Editing a nanobody against a Myxococcia IraD/Gp25-like protein

The binder covers a stretch of beta strands, with neighbouring loops and part of a helix, on an IraD/Gp25-like domain-containing protein from Myxococcia. All structures here are computed, and every effect reflects a model's assessment of the interface rather than a measurement.

Target sequence: MSTRGLLSRLEKGHLHPSSHKETPLESITRHLRVLLNTRRGESVSSPGYGILDFNDVVHSYPSALQKIQTSIRTAIQEYEPRLKNVVVVHVPDVHEPAALKFEITAQLALKGSREVLRFRTRVGAGGQLELW

Starting nanobody: QVQLQESGGGLVQPGGSLRLSCAASGFTFSDYSMNWVRQAPGEGREWVSSIFKSRGITYYADSVKGRFTIARDNVKNTLYLLMDSLKSDDTAVYYCAREDPSRPIVSFGHMSWGQGTQVTVSS

Predicted complex (target, then binder):
Amino acid sequence: MSTRGLLSRLEKGHLHPSSHKETPLESITRHLRVLLNTRRGESVSSPGYGILDFNDVVHSYPSALQKIQTSIRTAIQEYEPRLKNVVVVHVPDVHEPAALKFEITAQLALKGSREVLRFRTRVGAGGQLELW
Amino acid sequence: QVQLQESGGGLVQPGGSLRLSCAASGFTFSDYSMNWVRQAPGEGREWVSSIFKSRGITYYADSVKGRFTIARDNVKNTLYLLMDSLKSDDTAVYYCAREDPSRPIVSFGHMSWGQGTQVTVSS
């Protein structure tokens, strides 16, 4: 894949163009999308990177919820050092009871920051984790 | 329209206790996650605690864990912060803040804020 192709995709809605200075929040968000959608073992250079495959545990629902929450929390704690005190909570949706929605709460671990961040995520039909 | 009014602040000695309240109106209180955030003189805002909208799940900053308790009364549309074992470091204006539930990512810039209540811990 050429460098121009990657930049074109970023400009078309994945990330803002490289001429825009990315904020820490934008950078963290971009990384979480990659991290939480990488199957553990997929990265040759970092085989611990990623989370469990949702399809491997979905049939053990609802007991799978704890495994998914733990996998997300530990991946963020290990591979996103700008976040600390990570908590992952399953959020039931009355209108979509089969939907897997999680809220991820963390403190920003950047110098001088005392801010909380909350990321609202869901597992889509294809097993992809999306920010909602 | 969204109105958040904090109360219950005051002067207290170290080791003392206070209960802060935040009266909410102009929205369906039970549908929103709520936060306490404080600002000490000359400093930026510091997150203190959060409570999830419907399940009572609570989160605390390390600096207050074990001493502060966040609670909500969805019948009275009121958020509470019960503060025990107060220290001089807890001196700050305390704000009630409502999260925007429509956003996938929430930070201080994505909250609605009250006007704050002063807590002063001094001997």

Numbering runs sequentially along each chain, without an antibody scheme. Edited residues always belong to the binder, and each candidate is built from and compared with the best design so far.

Val106 pairs backbones with target Arg118, while Phe108 rests against target Glu115 and hydrogen-bonds to it through the backbone. Does changing Val106 to Glu and Phe108 to Tyr strengthen the binder's predicted hold?

Result: No, predicted binding gets far weaker, with no reliable pose. Glutamate may disturb the backbone pairing, but neither edit is tested alone.

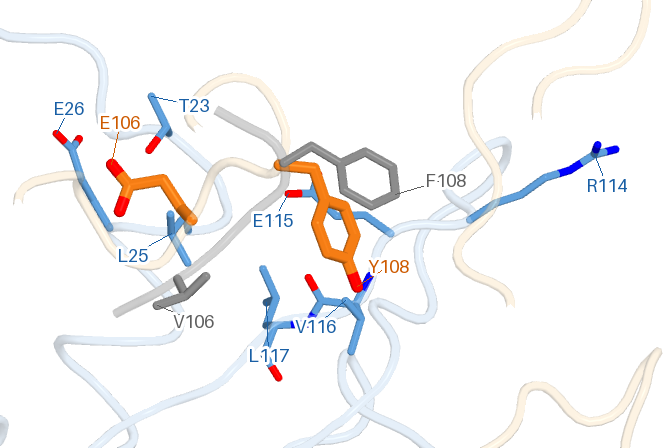
Val106 to Glu and Phe108 to Tyr, overlaid on the earlier pose near target Leu25 and Glu115, with old side chains gray, new ones orange and target residues blue. These views use one predicted model apiece and draw its polar contacts as dashes; only those that persist from model to model count as bonds in the text.

Gly109 and His110 in CDR3 make no steady target contact. Does changing Gly109 to Arg and His110 to Phe strengthen or weaken the modelled complex?

Result: It weakens the modelled complex greatly, leaving the binder's placement uncertain. Direct contacts do not explain this; the loop may need glycine's flexibility.

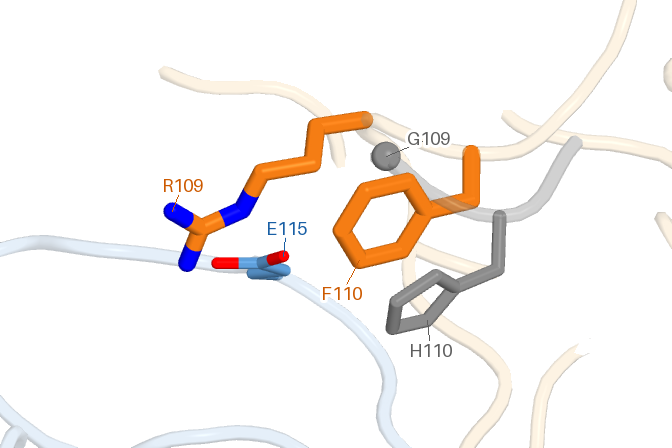
Gly109 to Arg and His110 to Phe, near target Glu115.

Arg55 hydrogen-bonds to the backbone of target His90 and touches target Pro92; Lys53 and Gly109 have no steady partner. Is the target predicted to be bound less tightly after Lys53 to Trp, Arg55 to Gly and Gly109 to Arg?

Result: Yes, far less tightly in the prediction, with no dependable pose. The recurrence of Arg109 makes it a suspect, though an unproven one.

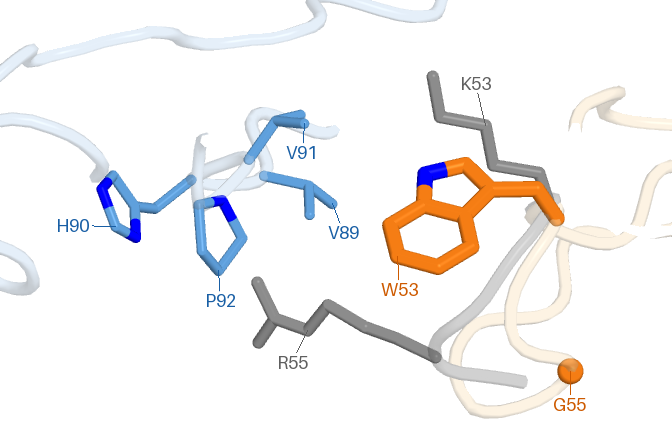
Lys53 to Trp and Arg55 to Gly, overlaid on the earlier pose near target His90 and Pro92.

Arg55 meets target His90 and Pro92, and the backbone of Arg103 hydrogen-bonds to target Arg120. What's the predicted binding outcome of Arg55 to Tyr and Arg103 to Lys?

Result: No meaningful shift. Tyr55 touches target Pro92 without the His90 bond, which thus seems dispensable. Lys103 keeps the backbone bond.

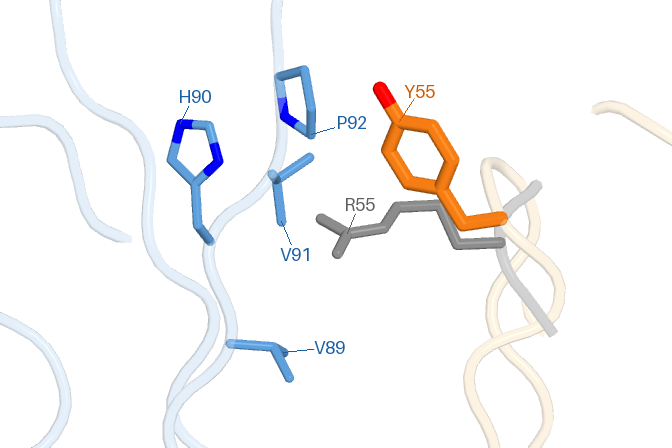
Arg55 to Tyr, beside target His90 and Pro92.

Asn35 and Ser50 hydrogen-bond to target Arg118, and Phe108 lies against target Glu115. Do Asn35 to Gln, Ser50 to Leu and Phe108 to Tyr weaken or strengthen the computed grip?

Result: They weaken the computed grip sharply, and no trustworthy pose emerges. Larger side chains may crowd target Arg118, although Tyr108 could also be responsible.

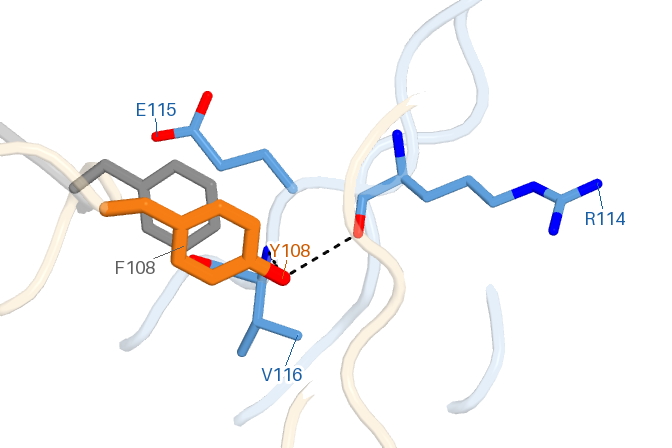
Phe108 to Tyr, near target Arg114, Glu115 and Val116.

Glu99 forms salt bridges with target Arg118 and Arg120, the Arg103 backbone bonds to the latter, and Met111 grazes target Val116. Do Glu99 to Asp, Arg103 to Trp and Met111 to Tyr strengthen the predicted hold?

Result: No, predicted binding stays roughly where it was. The shorter Asp99 bridges only to target Arg118, and binder Asp100 loses its bond to target Arg120. Trp103 and Tyr111 keep the old contacts. Gains elsewhere, including a salt bridge from binder Lys53 to target Glu103, may compensate.

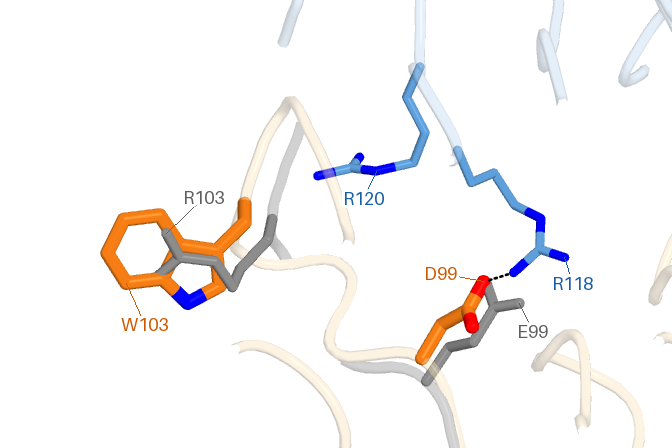
Glu99 to Asp and Arg103 to Trp, with target Arg118 and Arg120.

Tyr59 lies across target Val87 and Thr105, while Arg55 meets target His90 and Pro92. Do Arg55 to Tyr and Tyr59 to Leu strengthen or weaken the modelled complex?

Result: They do neither. Tyr55 retains only target Pro92 and Leu59 only target Thr105, suggesting that a smaller nonpolar side chain suffices at 59.

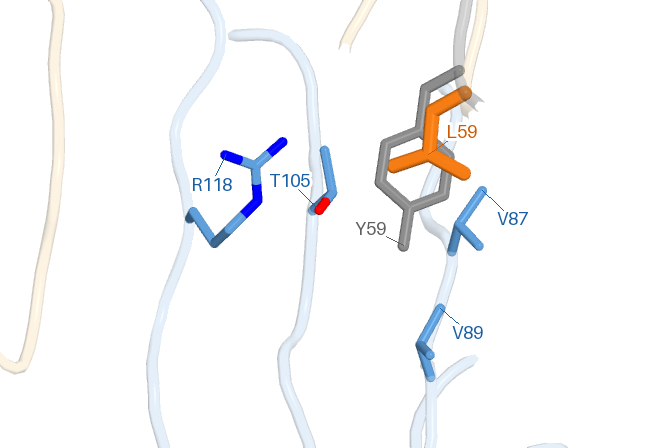
Tyr59 to Leu, near target Val87 and Thr105.

Ser50 bonds to target Arg118, Glu99 bridges target Arg118 and Arg120, and Phe108 touches target Glu115. Should we expect the target to be bound less tightly after Ser50 to Asp, Glu99 to Trp and Phe108 to His?

Result: Yes, much looser binding is predicted, with no clear placement. A plausible cause is that bulky, neutral tryptophan cannot form the salt bridges.

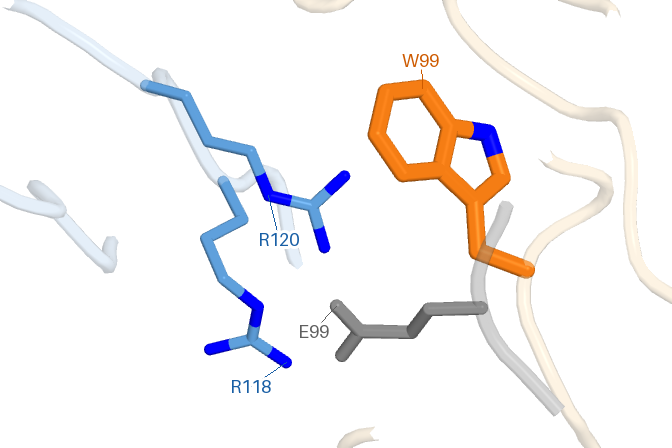
Glu99 to Trp, overlaid on the earlier pose beside target Arg118 and Arg120.

Ser33 has no steady contact, while Pro104 pairs backbones with target Arg120 and leans on target Leu131 and Trp132. What's the predicted binding outcome of Ser33 to Phe and Pro104 to Gly?

Result: An improvement, and both edits carry forward. Phe33 lies against target Arg120, Gly104 keeps only the backbone pairing, and binder Ile105 now reaches target Trp132. An aromatic ring suits arginine's flat charged group, and glycine may let the loop settle; either could account for the gain.

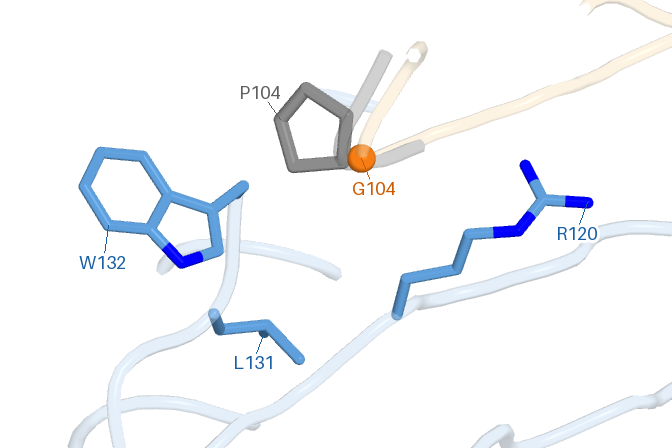
Pro104 to Gly, with target Arg120, Leu131 and Trp132.

Ser50 bonds to target Arg118, and Pro101 just brushes target Arg120. Would Ser50 to Thr and Pro101 to Tyr weaken or strengthen the computed grip?

Result: They weaken the computed grip greatly. Thr50 keeps its bond and Tyr101 rests on target Arg120, but binder Asn35 loses its bond to target Arg118, and binder Glu99 and Arg103 lose their links to target Arg120. The added bulk may disturb the fit around these target arginines.

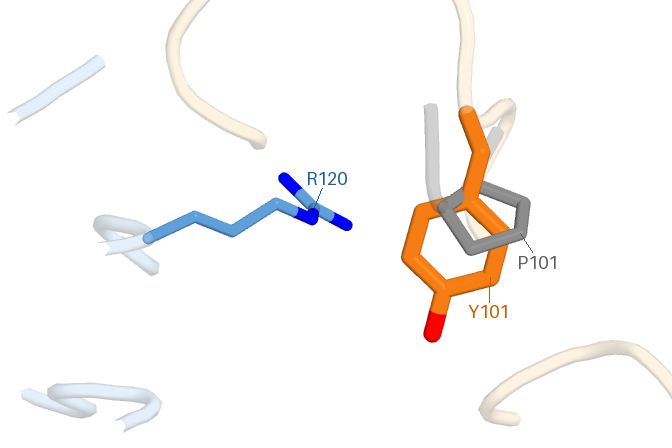
Pro101 to Tyr, beside target Arg120.

Phe52 sits against target Glu103, and Asp100 skims target Arg120. Do Phe52 to Ile and Asp100 to Glu strengthen the predicted hold?

Result: No, predicted binding gets weaker. Neither new residue makes steady contact, and binder Asn35, Glu99 and Arg103 lose the same links as in the previous candidate. Isoleucine may be too short to reach target Glu103.

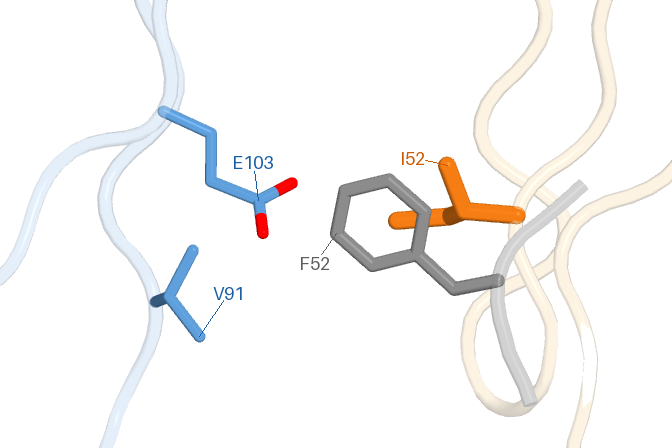
Phe52 to Ile, near target Val91 and Glu103.

Phe33 touches target Arg120, Tyr59 covers target Val87 and Thr105, and Phe108 meets target Glu115. Do Phe33 to Met, Tyr59 to Asn and Phe108 to Val strengthen or weaken the modelled complex?

Result: They weaken the modelled complex. Met33 shifts to target Arg118, Asn59 hydrogen-bonds to target Asn85 and Thr105, and Val108 preserves the old contacts. Losses may outweigh the gains: binder Asn35 and Ser50 release target Arg118, and binder Gly104 stops pairing with target Arg120.

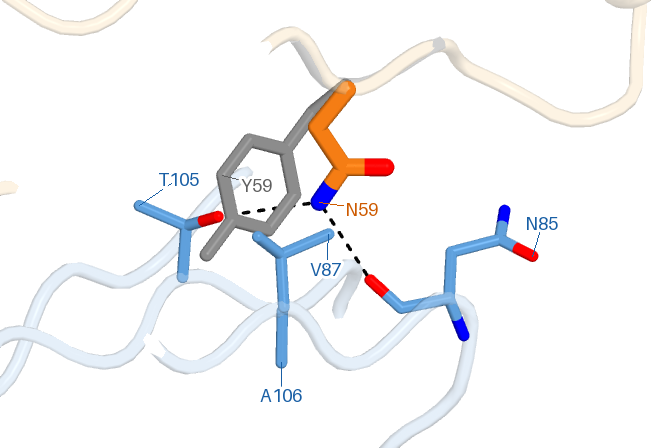
Tyr59 to Asn near target Asn85, Val87 and Thr105, with the old binder overlaid on the new pose.

Phe33 and the backbones of Arg103 and Gly104 all engage target Arg120. Is the target predicted to be bound less tightly after Phe33 to Tyr, Arg103 to Asp and Gly104 to His?

Result: Yes, less tightly in the model. Tyr33 hydrogen-bonds to target Glu103, Asp103 loses its backbone bond, and His104 bonds to target Arg120 without pairing backbones. Binder Asn35 and Glu99 also lose links to the target arginines. This rearrangement may be costly, but no single edit can be blamed.

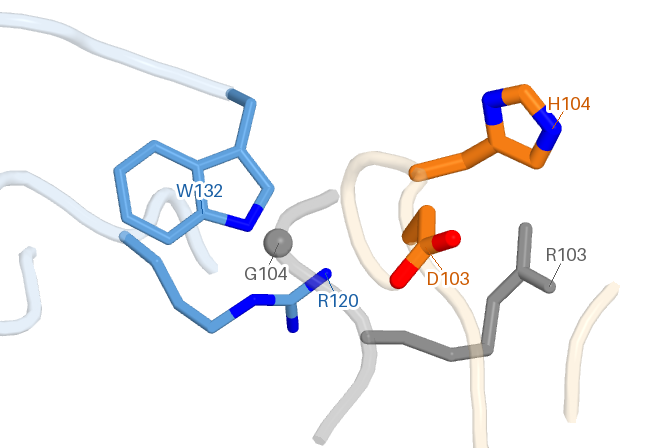
Arg103 to Asp and Gly104 to His near target Arg120 and Trp132, with the old binder overlaid on the new pose.

Phe33, Asn35 and Phe108 contact target Arg120, Arg118 and Glu115, respectively. What's the predicted binding outcome of Phe33 to Gln, Asn35 to Gln and Phe108 to Ser?

Result: A large reduction, with a pose too uncertain to read. Trading aromatic rings for polar groups may remove useful packing.

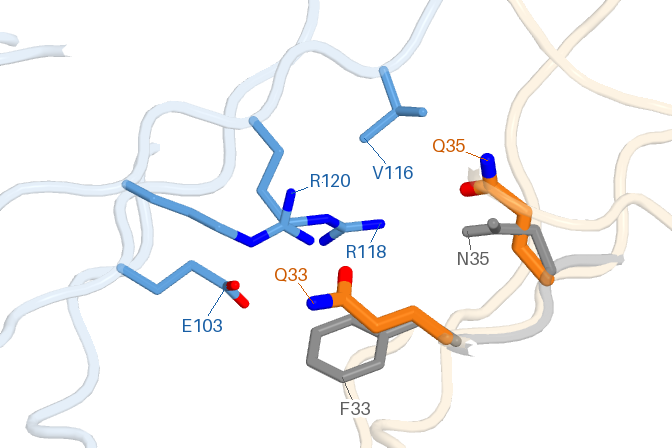
Phe33 to Gln and Asn35 to Gln, overlaid on the earlier pose near target Arg118 and Arg120.

Phe52 touches target Glu103, Glu99 bridges target Arg118 and Arg120, and Ile105 nestles among target Leu25, Thr29, Phe119 and Trp132. Do Phe52 to Arg, Glu99 to Asp and Ile105 to Val weaken or strengthen the computed grip?

Result: They strengthen the computed grip, and all are kept. Arg52 forms a salt bridge with target Glu103, Asp99 keeps the one with target Arg118, and Val105 retains target Leu25, Phe119 and Trp132. Binder Ile57 gains contact with target Val89, while binder Ser107 loses its bond to target Glu115. The new charge pair is a plausible contributor, though it is never tested alone.

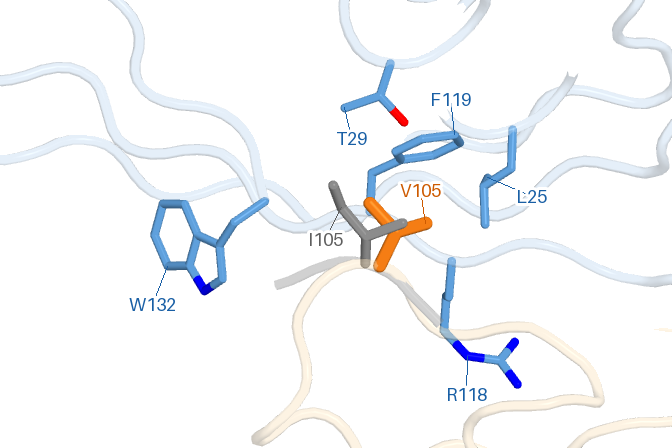
Ile105 to Val, among target Leu25, Thr29, Phe119 and Trp132.

This last candidate is the best overall, predicted to bind far better than the start. It carries Ser33 to Phe, Phe52 to Arg, Glu99 to Asp, Pro104 to Gly and Ile105 to Val.

Final nanobody: QVQLQESGGGLVQPGGSLRLSCAASGFTFSDYFMNWVRQAPGEGREWVSSIRKSRGITYYADSVKGRFTIARDNVKNTLYLLMDSLKSDDTAVYYCARDDPSRGVVSFGHMSWGQGTQVTVSS

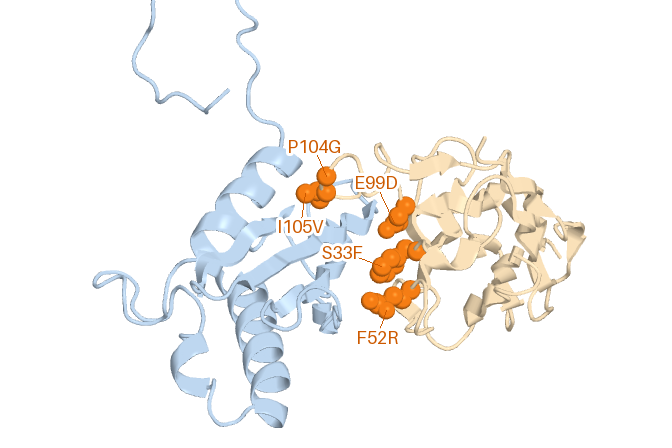
The whole final complex, with the target pale blue, the binder pale orange and side chains that differ from the start as orange spheres.

What does this target want from a binder? The predictions favor matching its exposed charges: an acid at binder position 99 for target Arg118, arginine at 52 for target Glu103, and the unedited framework Glu43 and Glu46 for target Arg114. They also favor phenylalanine at 33, which ends up against target Glu103 and Arg118, and a branched nonpolar residue at 105 for target Leu25, Phe119 and Trp132. Binder Trp47, Ile57 and Tyr59 cover the target's strands, while the CDR3 backbone at Pro101, Gly104, Val106 and Phe108 hydrogen-bonds along target Arg120, Arg118 and Glu115.

Binder positions 55, 59, 103 and 111 tolerate some substitutions. The predictions disfavor candidates with larger residues at 35 or 50, tryptophan at 99, glutamate at 106, polar replacements at 108 or arginine at 109. Because these edits always come with others, each is a warning and not an established cause.